A binder for this site has to solve two chemical problems at once. The target, a sigma factor from Streptosporangiaceae, presents helices on which nonpolar side chains lie beside glutamates, an aspartate and an arginine. Covering the nonpolar surface pays, but any charged group that loses its water needs a new partner. Structures and outcomes here are all model predictions, and experiments could show something different.

Target sequence: MSGVEHDFGAFVAARATSLLRVAYLACGDETEAEDLLQTALERTYRKWDRVDHDNPEPYVRRVIVNAAISRARRRAVLSIVPMHSPPERPARGGGPG

Starting nanobody: QVQLVESGGGLVQAGGSLRLSCAASGFTGSLSYYHWYRQAPGKEREWVAAIFVSSGSTHYADSVKGRFTISRDNAKNTVYLQMNSLKPEDTAVYYCNVLQARRGLRVYHYWGQGTQVTVSA

This is the structural model for those sequences.
Amino acid sequence: MSGVEHDFGAFVAARATSLLRVAYLACGDETEAEDLLQTALERTYRKWDRVDHDNPEPYVRRVIVNAAISRARRRAVLSIVPMHSPPERPARGGGPG
Amino acid sequence: QVQLVESGGGLVQAGGSLRLSCAASGFTGSLSYYHWYRQAPGKEREWVAAIFVSSGSTHYADSVKGRFTISRDNAKNTVYLQMNSLKPEDTAVYYCNVLQARRGLRVYHYWGQGTQVTVSA
């Protein structure tokens, strides 16, 4: 098991918690943060040959923040058009046993 | 309570194929990113492949691209590793691993017990 960030999967395994926290800081919701991180990781994989494999985290943080900005812009558009629309982030109930 | 059980390992000659399975149960989080790792005697554990369950997006280490395929069957909650064109250097214990997001902004690793793959020359 390697702490080296050369392989995409090894990088994700090593940094997932810190990146999830970046996503949460960007959006304020735990469920949305999980979705943002997944989106960012998929986008990062598609561009992996462009990423500095010795230090990929700054690139991924930028992707997370950009995805969060894009989602916030979409929400602002929806809020303007329907003045009383309910929030898109309903509570997620129930724990599976 | 997350449980992972690998199967499908065995002895095969070089050039042969094997299909590994990882059966999963007990998930409570939404982030599911399955990995296969392998560890040969005297070597560090090495990442092999990964799949995001929700999108089906797949990722591979360079050493296995074009030879190995990771896939999933949501009906059985099972992830597979199809290993083709096997080489002696693929000999290792193969481990299934999953990342699960938990409350408190933590991502946890869960590991299976491993399954032995031996590729003879």

Both chains are numbered sequentially, without an antibody numbering scheme. Mutations always refer to the binder.

At the start, the binder's CDR1 loop reaches target F8, V12, E34, L37 and Q38, while CDR2 lies along the stretch from target Q38 to Y45. CDR3 covers target A13 to Y24 and extends to E30 and E34. Each mutant is built on the current lead, the best design so far, and compared with it.

## Mutant 1: CDR1 and CDR3

Together, F27N, S30T, Y33R and R103I are predicted to weaken binding greatly. In the lead, binder S30 hydrogen-bonds to target E34 and binder Y33 rests on target F8 and V12; the other two positions touch little or nothing. Arginine may suit that nonpolar patch poorly, but the mutant cannot be placed reliably, so its contacts are unknown.

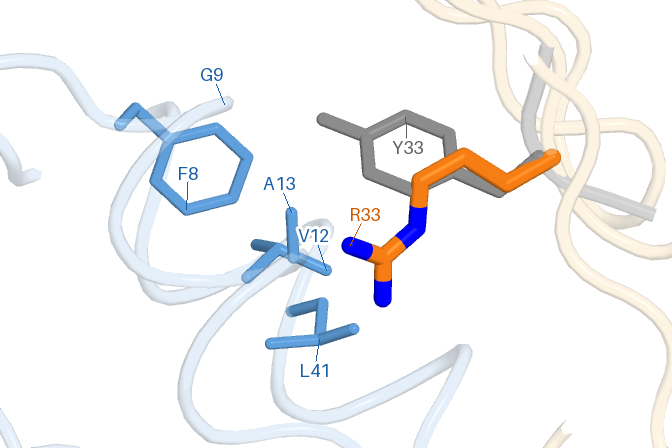
Y33R, overlaid on the lead's pose near target F8, V12 and L41, with the old side chain gray, the new one orange and target residues blue. The close-ups each come from a single predicted structure, whose polar contacts are dashed; the text follows the consensus of the predictions, so the two can differ.

## Mutant 2: threonines in CDR2

Between the current lead and the F52T, S55T mutant, the lead is by far the better predicted binder. Binder F52 covers target Q38, L41 and E42, and binder S55 hydrogen-bonds to that glutamate. Threonine removes the ring at one position and adds a methyl at the other. With no dependable pose, the cause stays open.

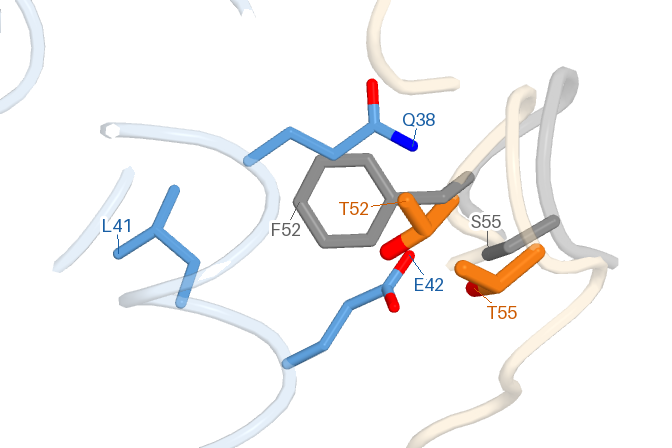
F52T and S55T, overlaid on the lead's pose beside target Q38, L41 and E42.

## Mutant 3: positions 27, 52 and 54

Introduced into this binder, F27A, F52Y and S54R impair predicted binding. Binder F27 has no lasting contact, tyrosine adds a hydroxyl to the ring at 52, and arginine replaces a serine hydrogen-bonded to target Q38. The pose is too uncertain to say whether the arginine reaches the nearby acids.

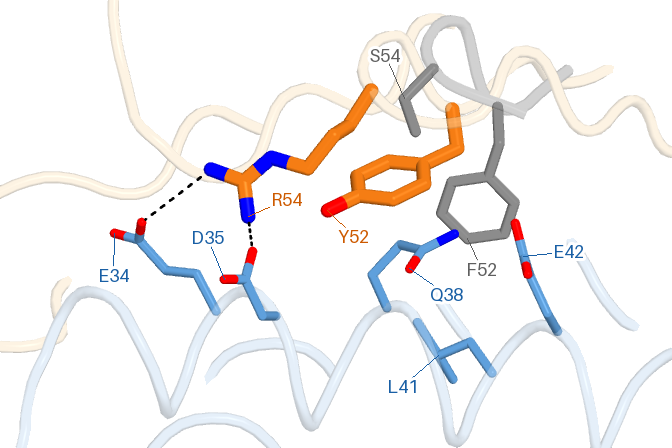
F52Y and S54R with target E34, D35, Q38, L41 and E42.

## Mutant 4: positions 30 and 52

Modelling S30T with F52Y suggests much poorer binding. Both look conservative: threonine keeps the hydroxyl that meets target E34, and tyrosine keeps the ring that covers target L41. Yet no trustworthy pose emerges, and neither mutation is tested alone.

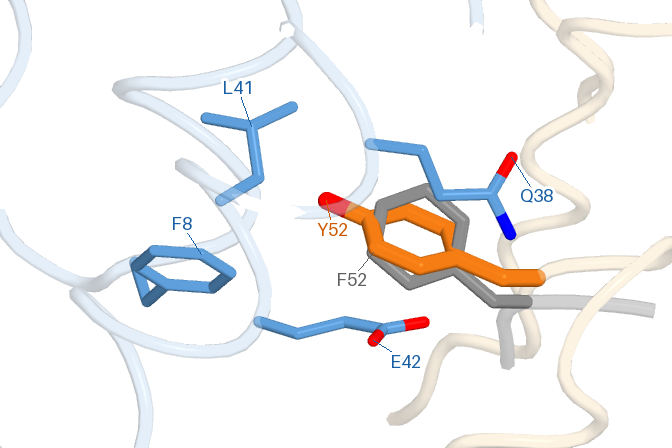
F52Y among target F8, Q38, L41 and E42.

## Mutant 5: CDR1 and CDR2

Y33F, F52L, S55G and S57Y are predicted to weaken binding sharply. The first two keep nonpolar character, while the others replace the serines that meet target E42. Leaving that carboxylate without a hydrogen-bond partner could be costly, though the uncertain pose cannot confirm it.

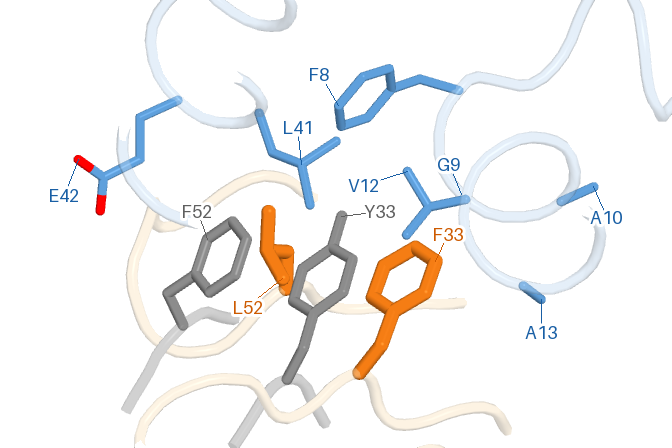
Y33F and F52L with target F8, V12, L41 and E42.

## Mutant 6: all three loops

Set against the F27Q, F52K, S57G, L99V mutant, the current lead is expected to bind far better. Lysine might pair with target E42, but it also brings charge beside target L41. Glycine and valine shorten the side chains touching target E42 and V12, respectively. The model settles on no arrangement that would separate these effects.

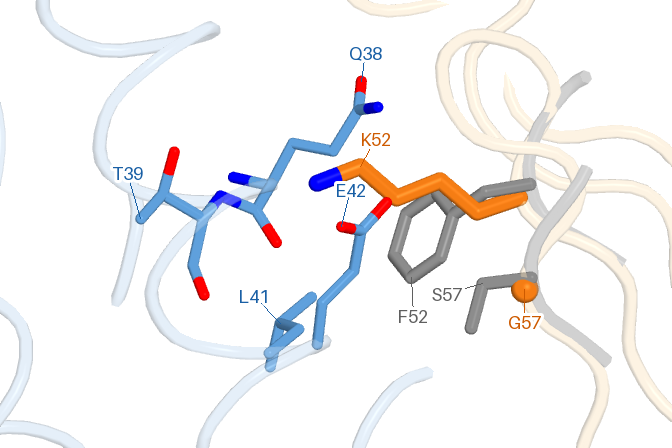
F52K and S57G, overlaid on the lead's pose near target Q38, L41 and E42.

## Mutant 7: larger aromatics

In this binder, H59Y and V107W severely impair predicted binding, leaving no reliable pose. Binder H59 lies against target F8 and Y45. Binder V107 nestles among target A16, T17 and L20, with a backbone hydrogen bond to T17. Tryptophan may be too bulky there, although the pair does not isolate it.

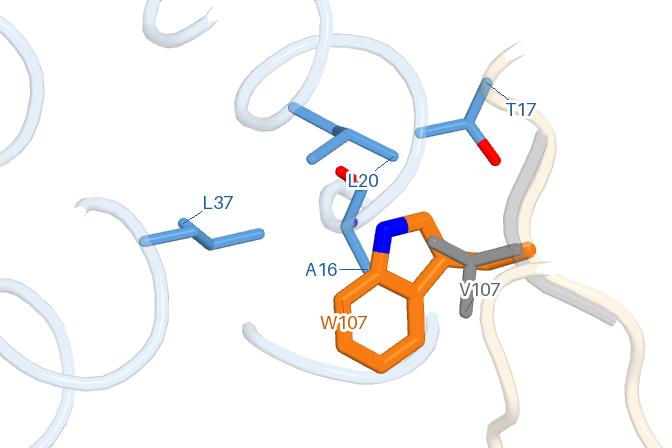
V107W with target A16, T17, L20 and L37.

## Mutant 8: positions 27, 33, 52 and 54

The calculation for F27L, Y33S, F52V and S54T suggests much poorer binding. The rings covering target F8, V12 and L41 disappear together, and the serine bonded to target Q38 gains a methyl. Lost nonpolar coverage is a plausible cause, but the mutant's placement is unresolved.

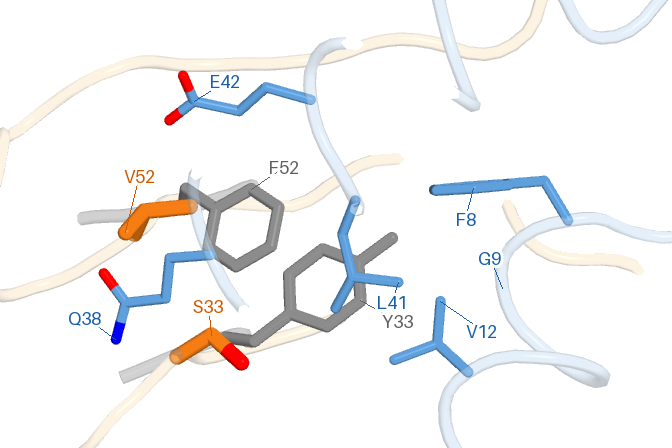
F52V and Y33S with target F8, V12, Q38, L41 and E42.

## Mutant 9: positions 30, 31, 52 and 59

S30R, L31F, F52S and H59Y are predicted to improve binding, and all four pass into the new lead. Binder R30 trades the serine's hydrogen bond to target E34 for a salt bridge with target D35. Binder F31 keeps the leucine's contacts with target L37 and Q38 and adds E34. Binder S52 gives up the ring's packing but hydrogen-bonds to target Q38. Binder Y59 reaches target E42 as well as F8 and Y45, and binder S57 gains a hydrogen bond to E42.

A ring at 52 is therefore dispensable in this combination, perhaps because the larger neighbors compensate. H59Y also appears in mutant 7, a reminder that a group's outcome does not judge each member.

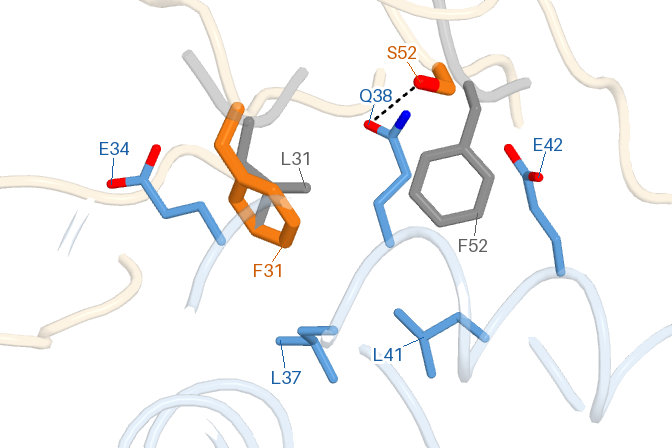
L31F and F52S with target E34, L37, Q38, L41 and E42.

## Mutant 10: positions 29 and 33

Between the current lead and the G29R, Y33W mutant, neither is clearly the better predicted binder, so the lead stays. Binder R29 forms a salt bridge with target E34, where glycine had no lasting contact. Binder Y33 now only grazes the target, whereas tryptophan covers target F8, V12, Q38 and L41 and hydrogen-bonds to Q38. Binder F31 and L99 also gain contacts, but binder S54 loses its bond to target Q38. More contacts need not mean better predicted binding.

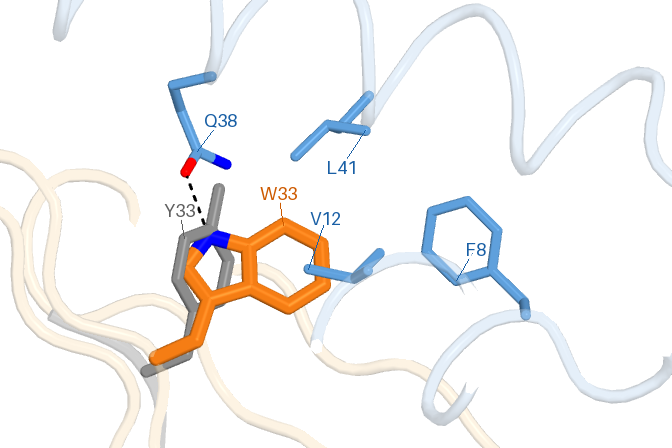
Y33W with target F8, V12, Q38 and L41.

## Mutant 11: nonpolar side chains

Once introduced, S54F, Y59F, L99I and A101F greatly impair predicted binding. Binder F54 touches target Q38 but cannot supply the serine's hydrogen bond, while binder F59 keeps the tyrosine's neighbors. Binder I99 meets target A13, and binder F101 extends from target E34 to L37.

Meanwhile binder F31 loses target L37 and Q38, suggesting that the new rings crowd it out. Binder G104 gains a backbone bond to target E30, but binder L105 loses its own to target R21.

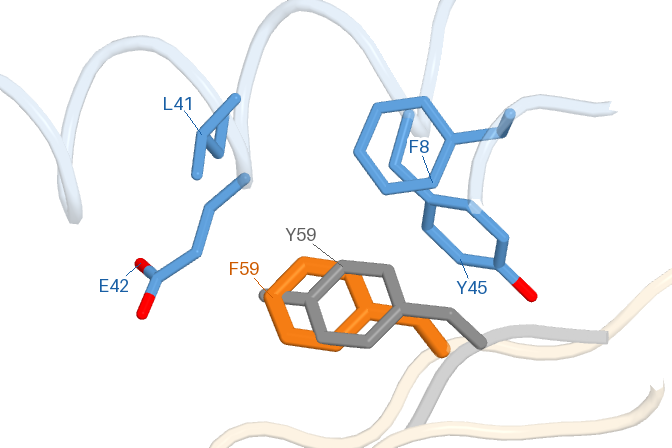
Y59F with target F8, L41, E42 and Y45.

## Mutant 12: positions 31, 33, 99 and 106

Evaluating F31Y, Y33F, L99M and R106G suggests much poorer binding, with no credible pose. Tyrosine adds a hydroxyl to the ring lying on target E34, L37 and Q38, while positions 33 and 99 contribute only glancing contacts in the lead. Glycine removes a positive charge near target R21, but may also loosen CDR3.

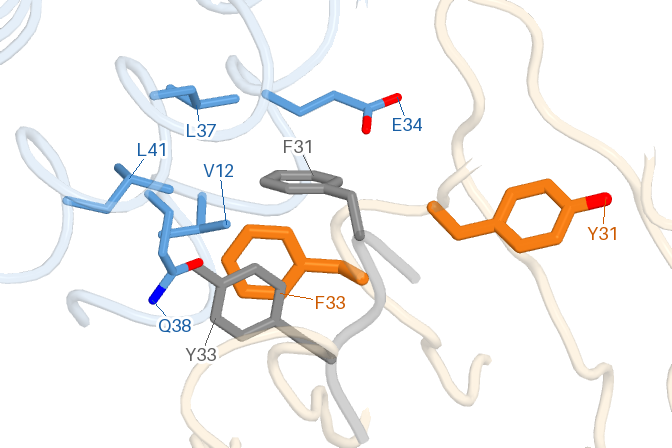
F31Y and Y33F with target V12, E34, L37, Q38 and L41.

## Mutant 13: positions 31, 55, 59 and 109

F31M, S55Y, Y59M and H109F are predicted to weaken binding greatly. Flexible methionines replace the rings on target L37 and on target F8 and Y45. Bulky aromatics replace the serine bonded to target E42 and the histidine bonded to the backbone of target A13. Losing the flat packing surfaces may matter, but the pose is too doubtful to tell.

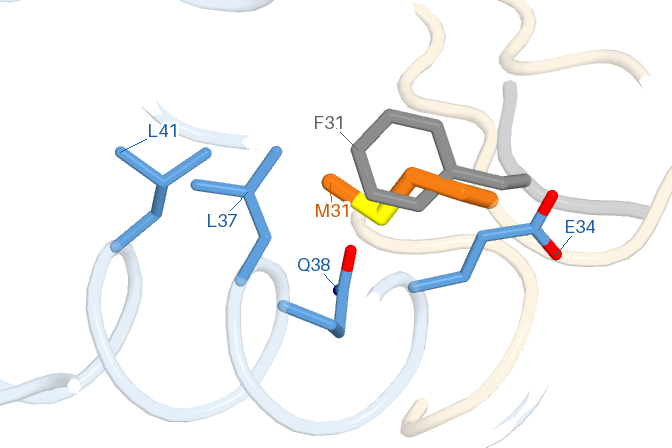
F31M with target E34, L37, Q38 and L41.

## Mutant 14: branched side chains

The current lead is a far better predicted binder than the T58I, Y59I, G104V mutant, which finds no convincing pose. Binder T58 and G104 only brush the target, whereas binder Y59 spans target F8, E42 and Y45. Isoleucine may cover that surface poorly, and valine may forbid a backbone shape that glycine allows.

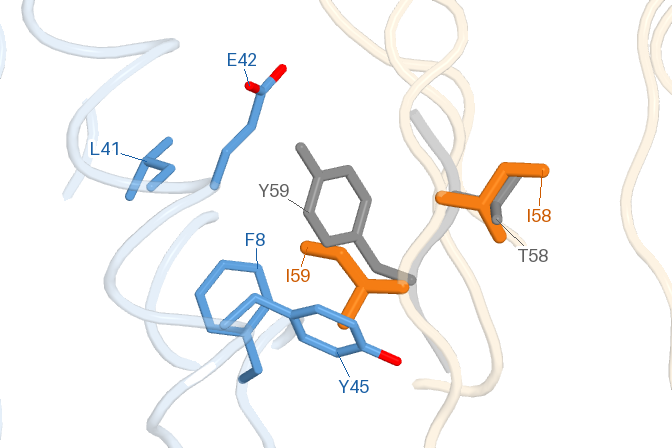
Y59I and T58I, overlaid on the lead's pose near target F8, E42 and Y45.

## Mutant 15: positive charges in CDR2

Placed in this binder, S54K and S57R impair predicted binding. Binder K54 forms a salt bridge with target D35 but drops the serine's hydrogen bond to target Q38, which binder S55 takes up. Binder R57 still touches target E42, but without a hydrogen bond, and comes close to the like-charged target R46. Binder F31 also loses target Q38, and binder Y60 its backbone bond to target Y45. Repulsion and lost contacts plausibly outweigh the new ion pair.

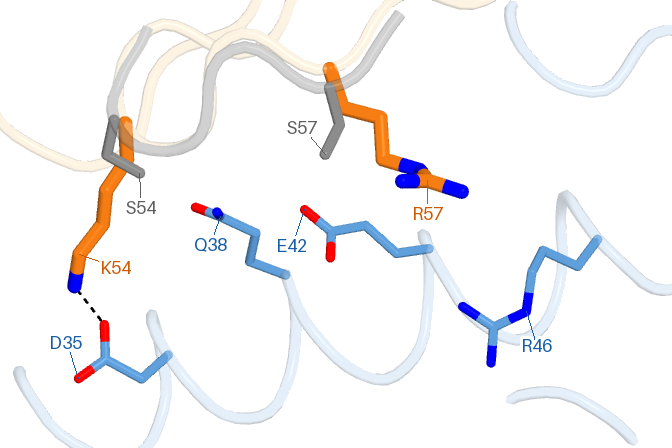
S57R and S54K with target D35, Q38, E42 and R46.

## Mutant 16: positions 30, 57 and 104

The model of R30N, S57P and G104A suggests much poorer binding. Asparagine cannot keep the salt bridge to target D35, proline lacks the hydroxyl for target E42, and alanine restricts a CDR3 glycine. Any of these could contribute, and no reliable pose distinguishes them.

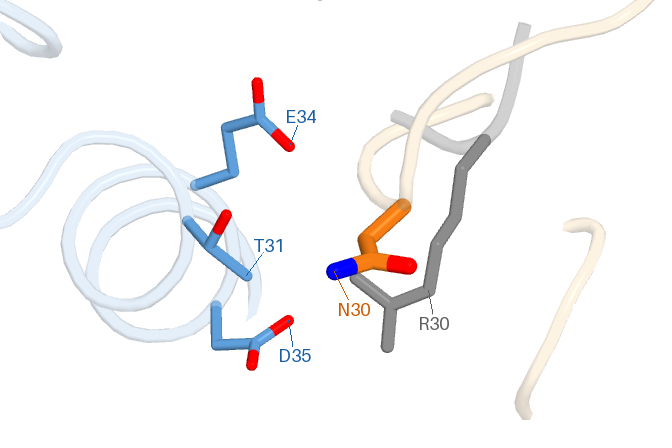
R30N with target T31, E34 and D35.

## Mutant 17: positions 33, 55 and 99

Y33H, S55N and L99G are predicted to weaken binding severely, leaving the pose undetermined. Binder S55 hydrogen-bonds to target E42, but binder Y33 and L99 make only light contact. The contacts hardly explain so large a loss; these residues may help support the loops.

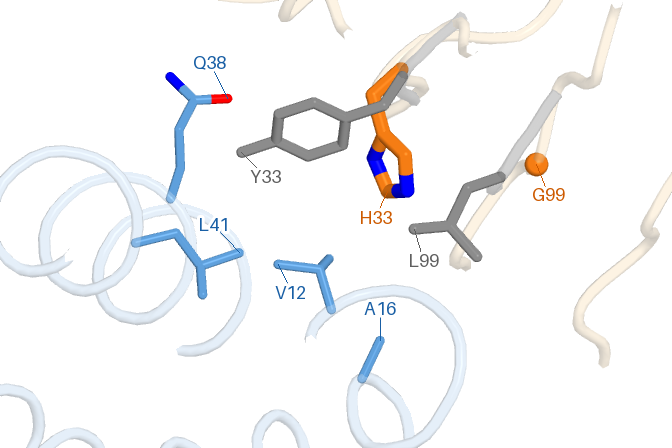
Y33H and L99G, overlaid on the lead's pose near target V12, A16, Q38 and L41.

## Mutant 18: positions 29, 34 and 106

Between the current lead and the G29R, Y34I, R106Y mutant, the better predicted binder is the mutant, which becomes the lead. Binder R29 forms salt bridges with target E30 and E34. Binder Y106 rests on target T17, replacing an arginine that sat close to the like-charged target R21. Binder position 34 has no lasting contact before or after. Binder F31 and G104 gain backbone bonds to target E34 and E30, respectively.

Better charge matching is a reasonable explanation, but G29R brings no net gain in mutant 10, so it cannot claim sole credit.

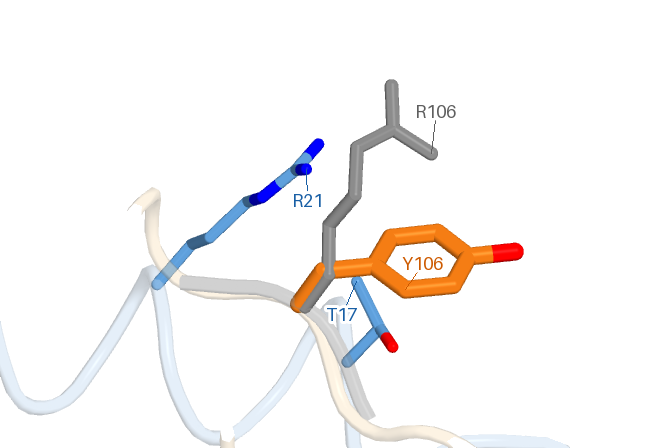
R106Y with target T17 and R21.

## Mutant 19: two histidines

Introducing H35Q and H109N improves predicted binding, and both are kept. Binder position 35 has no persistent contact in either this mutant or its parent, and binder N109 gives up the histidine's contact with target A13. These contacts do not explain the gain.

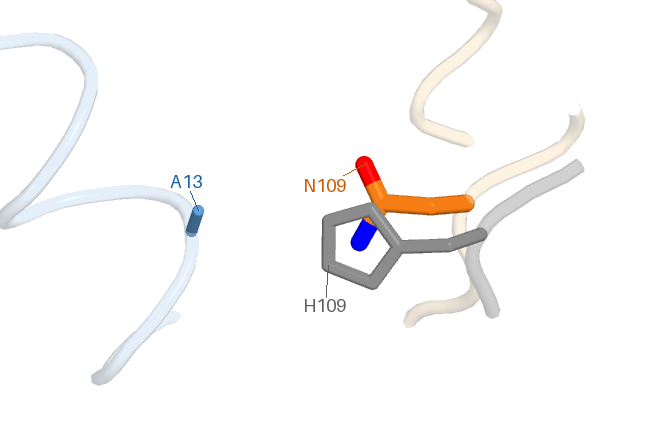
H109N beside target A13.

## The final design

Mutant 19 is the best design overall, with a confidently modelled interface and far better predicted binding than the start. It carries G29R, S30R, L31F, Y34I, H35Q, F52S, H59Y, R106Y and H109N.

Final sequence: QVQLVESGGGLVQAGGSLRLSCAASGFTRRFSYIQWYRQAPGKEREWVAAISVSSGSTYYADSVKGRFTISRDNAKNTVYLQMNSLKPEDTAVYYCNVLQARRGLYVYNYWGQGTQVTVSA

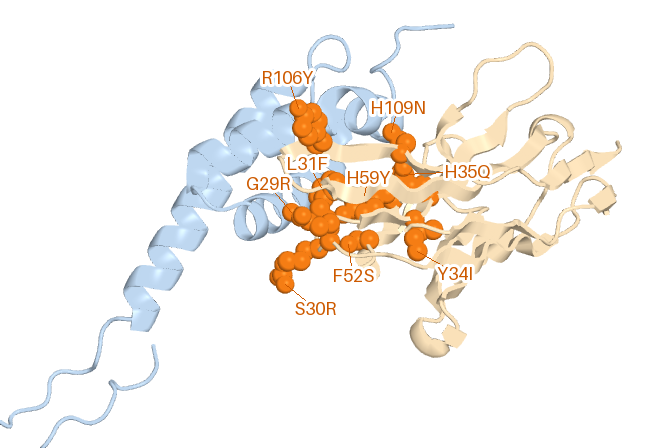
The final complex, with the target pale blue, the binder pale orange and side chains that differ from the start as orange spheres.

## What this target wants

Because the mutations come in groups, these preferences are inferences. The predictions favor arginines at binder 29 and 30, facing target E30, E34 and D35. They favor phenylalanine at binder 31 over target L37 and L41, and tyrosine at binder 59 against target F8 and Y45, with the binder's framework W47 also covering F8. Between these rings, they favor small hydrogen-bonding residues: serines at binder 52 and 54 for target Q38, and at 57 for target E42.

In CDR3, the favored arrangement keeps binder A101 and G104 small, with binder L105 and V107 on the surface around target L20 and their backbones bonded to target R21 and T17. Binder 106 is an uncharged tyrosine, which in the final model lies against target R21 and hydrogen-bonds to it.

The predictions argue against positive charge near target R21 or R46, against added bulk around binder 54, 101 and 107, and against combinations that strip away the rings at binder 31 and 59 or the hydrogen bonds to target Q38 and E42.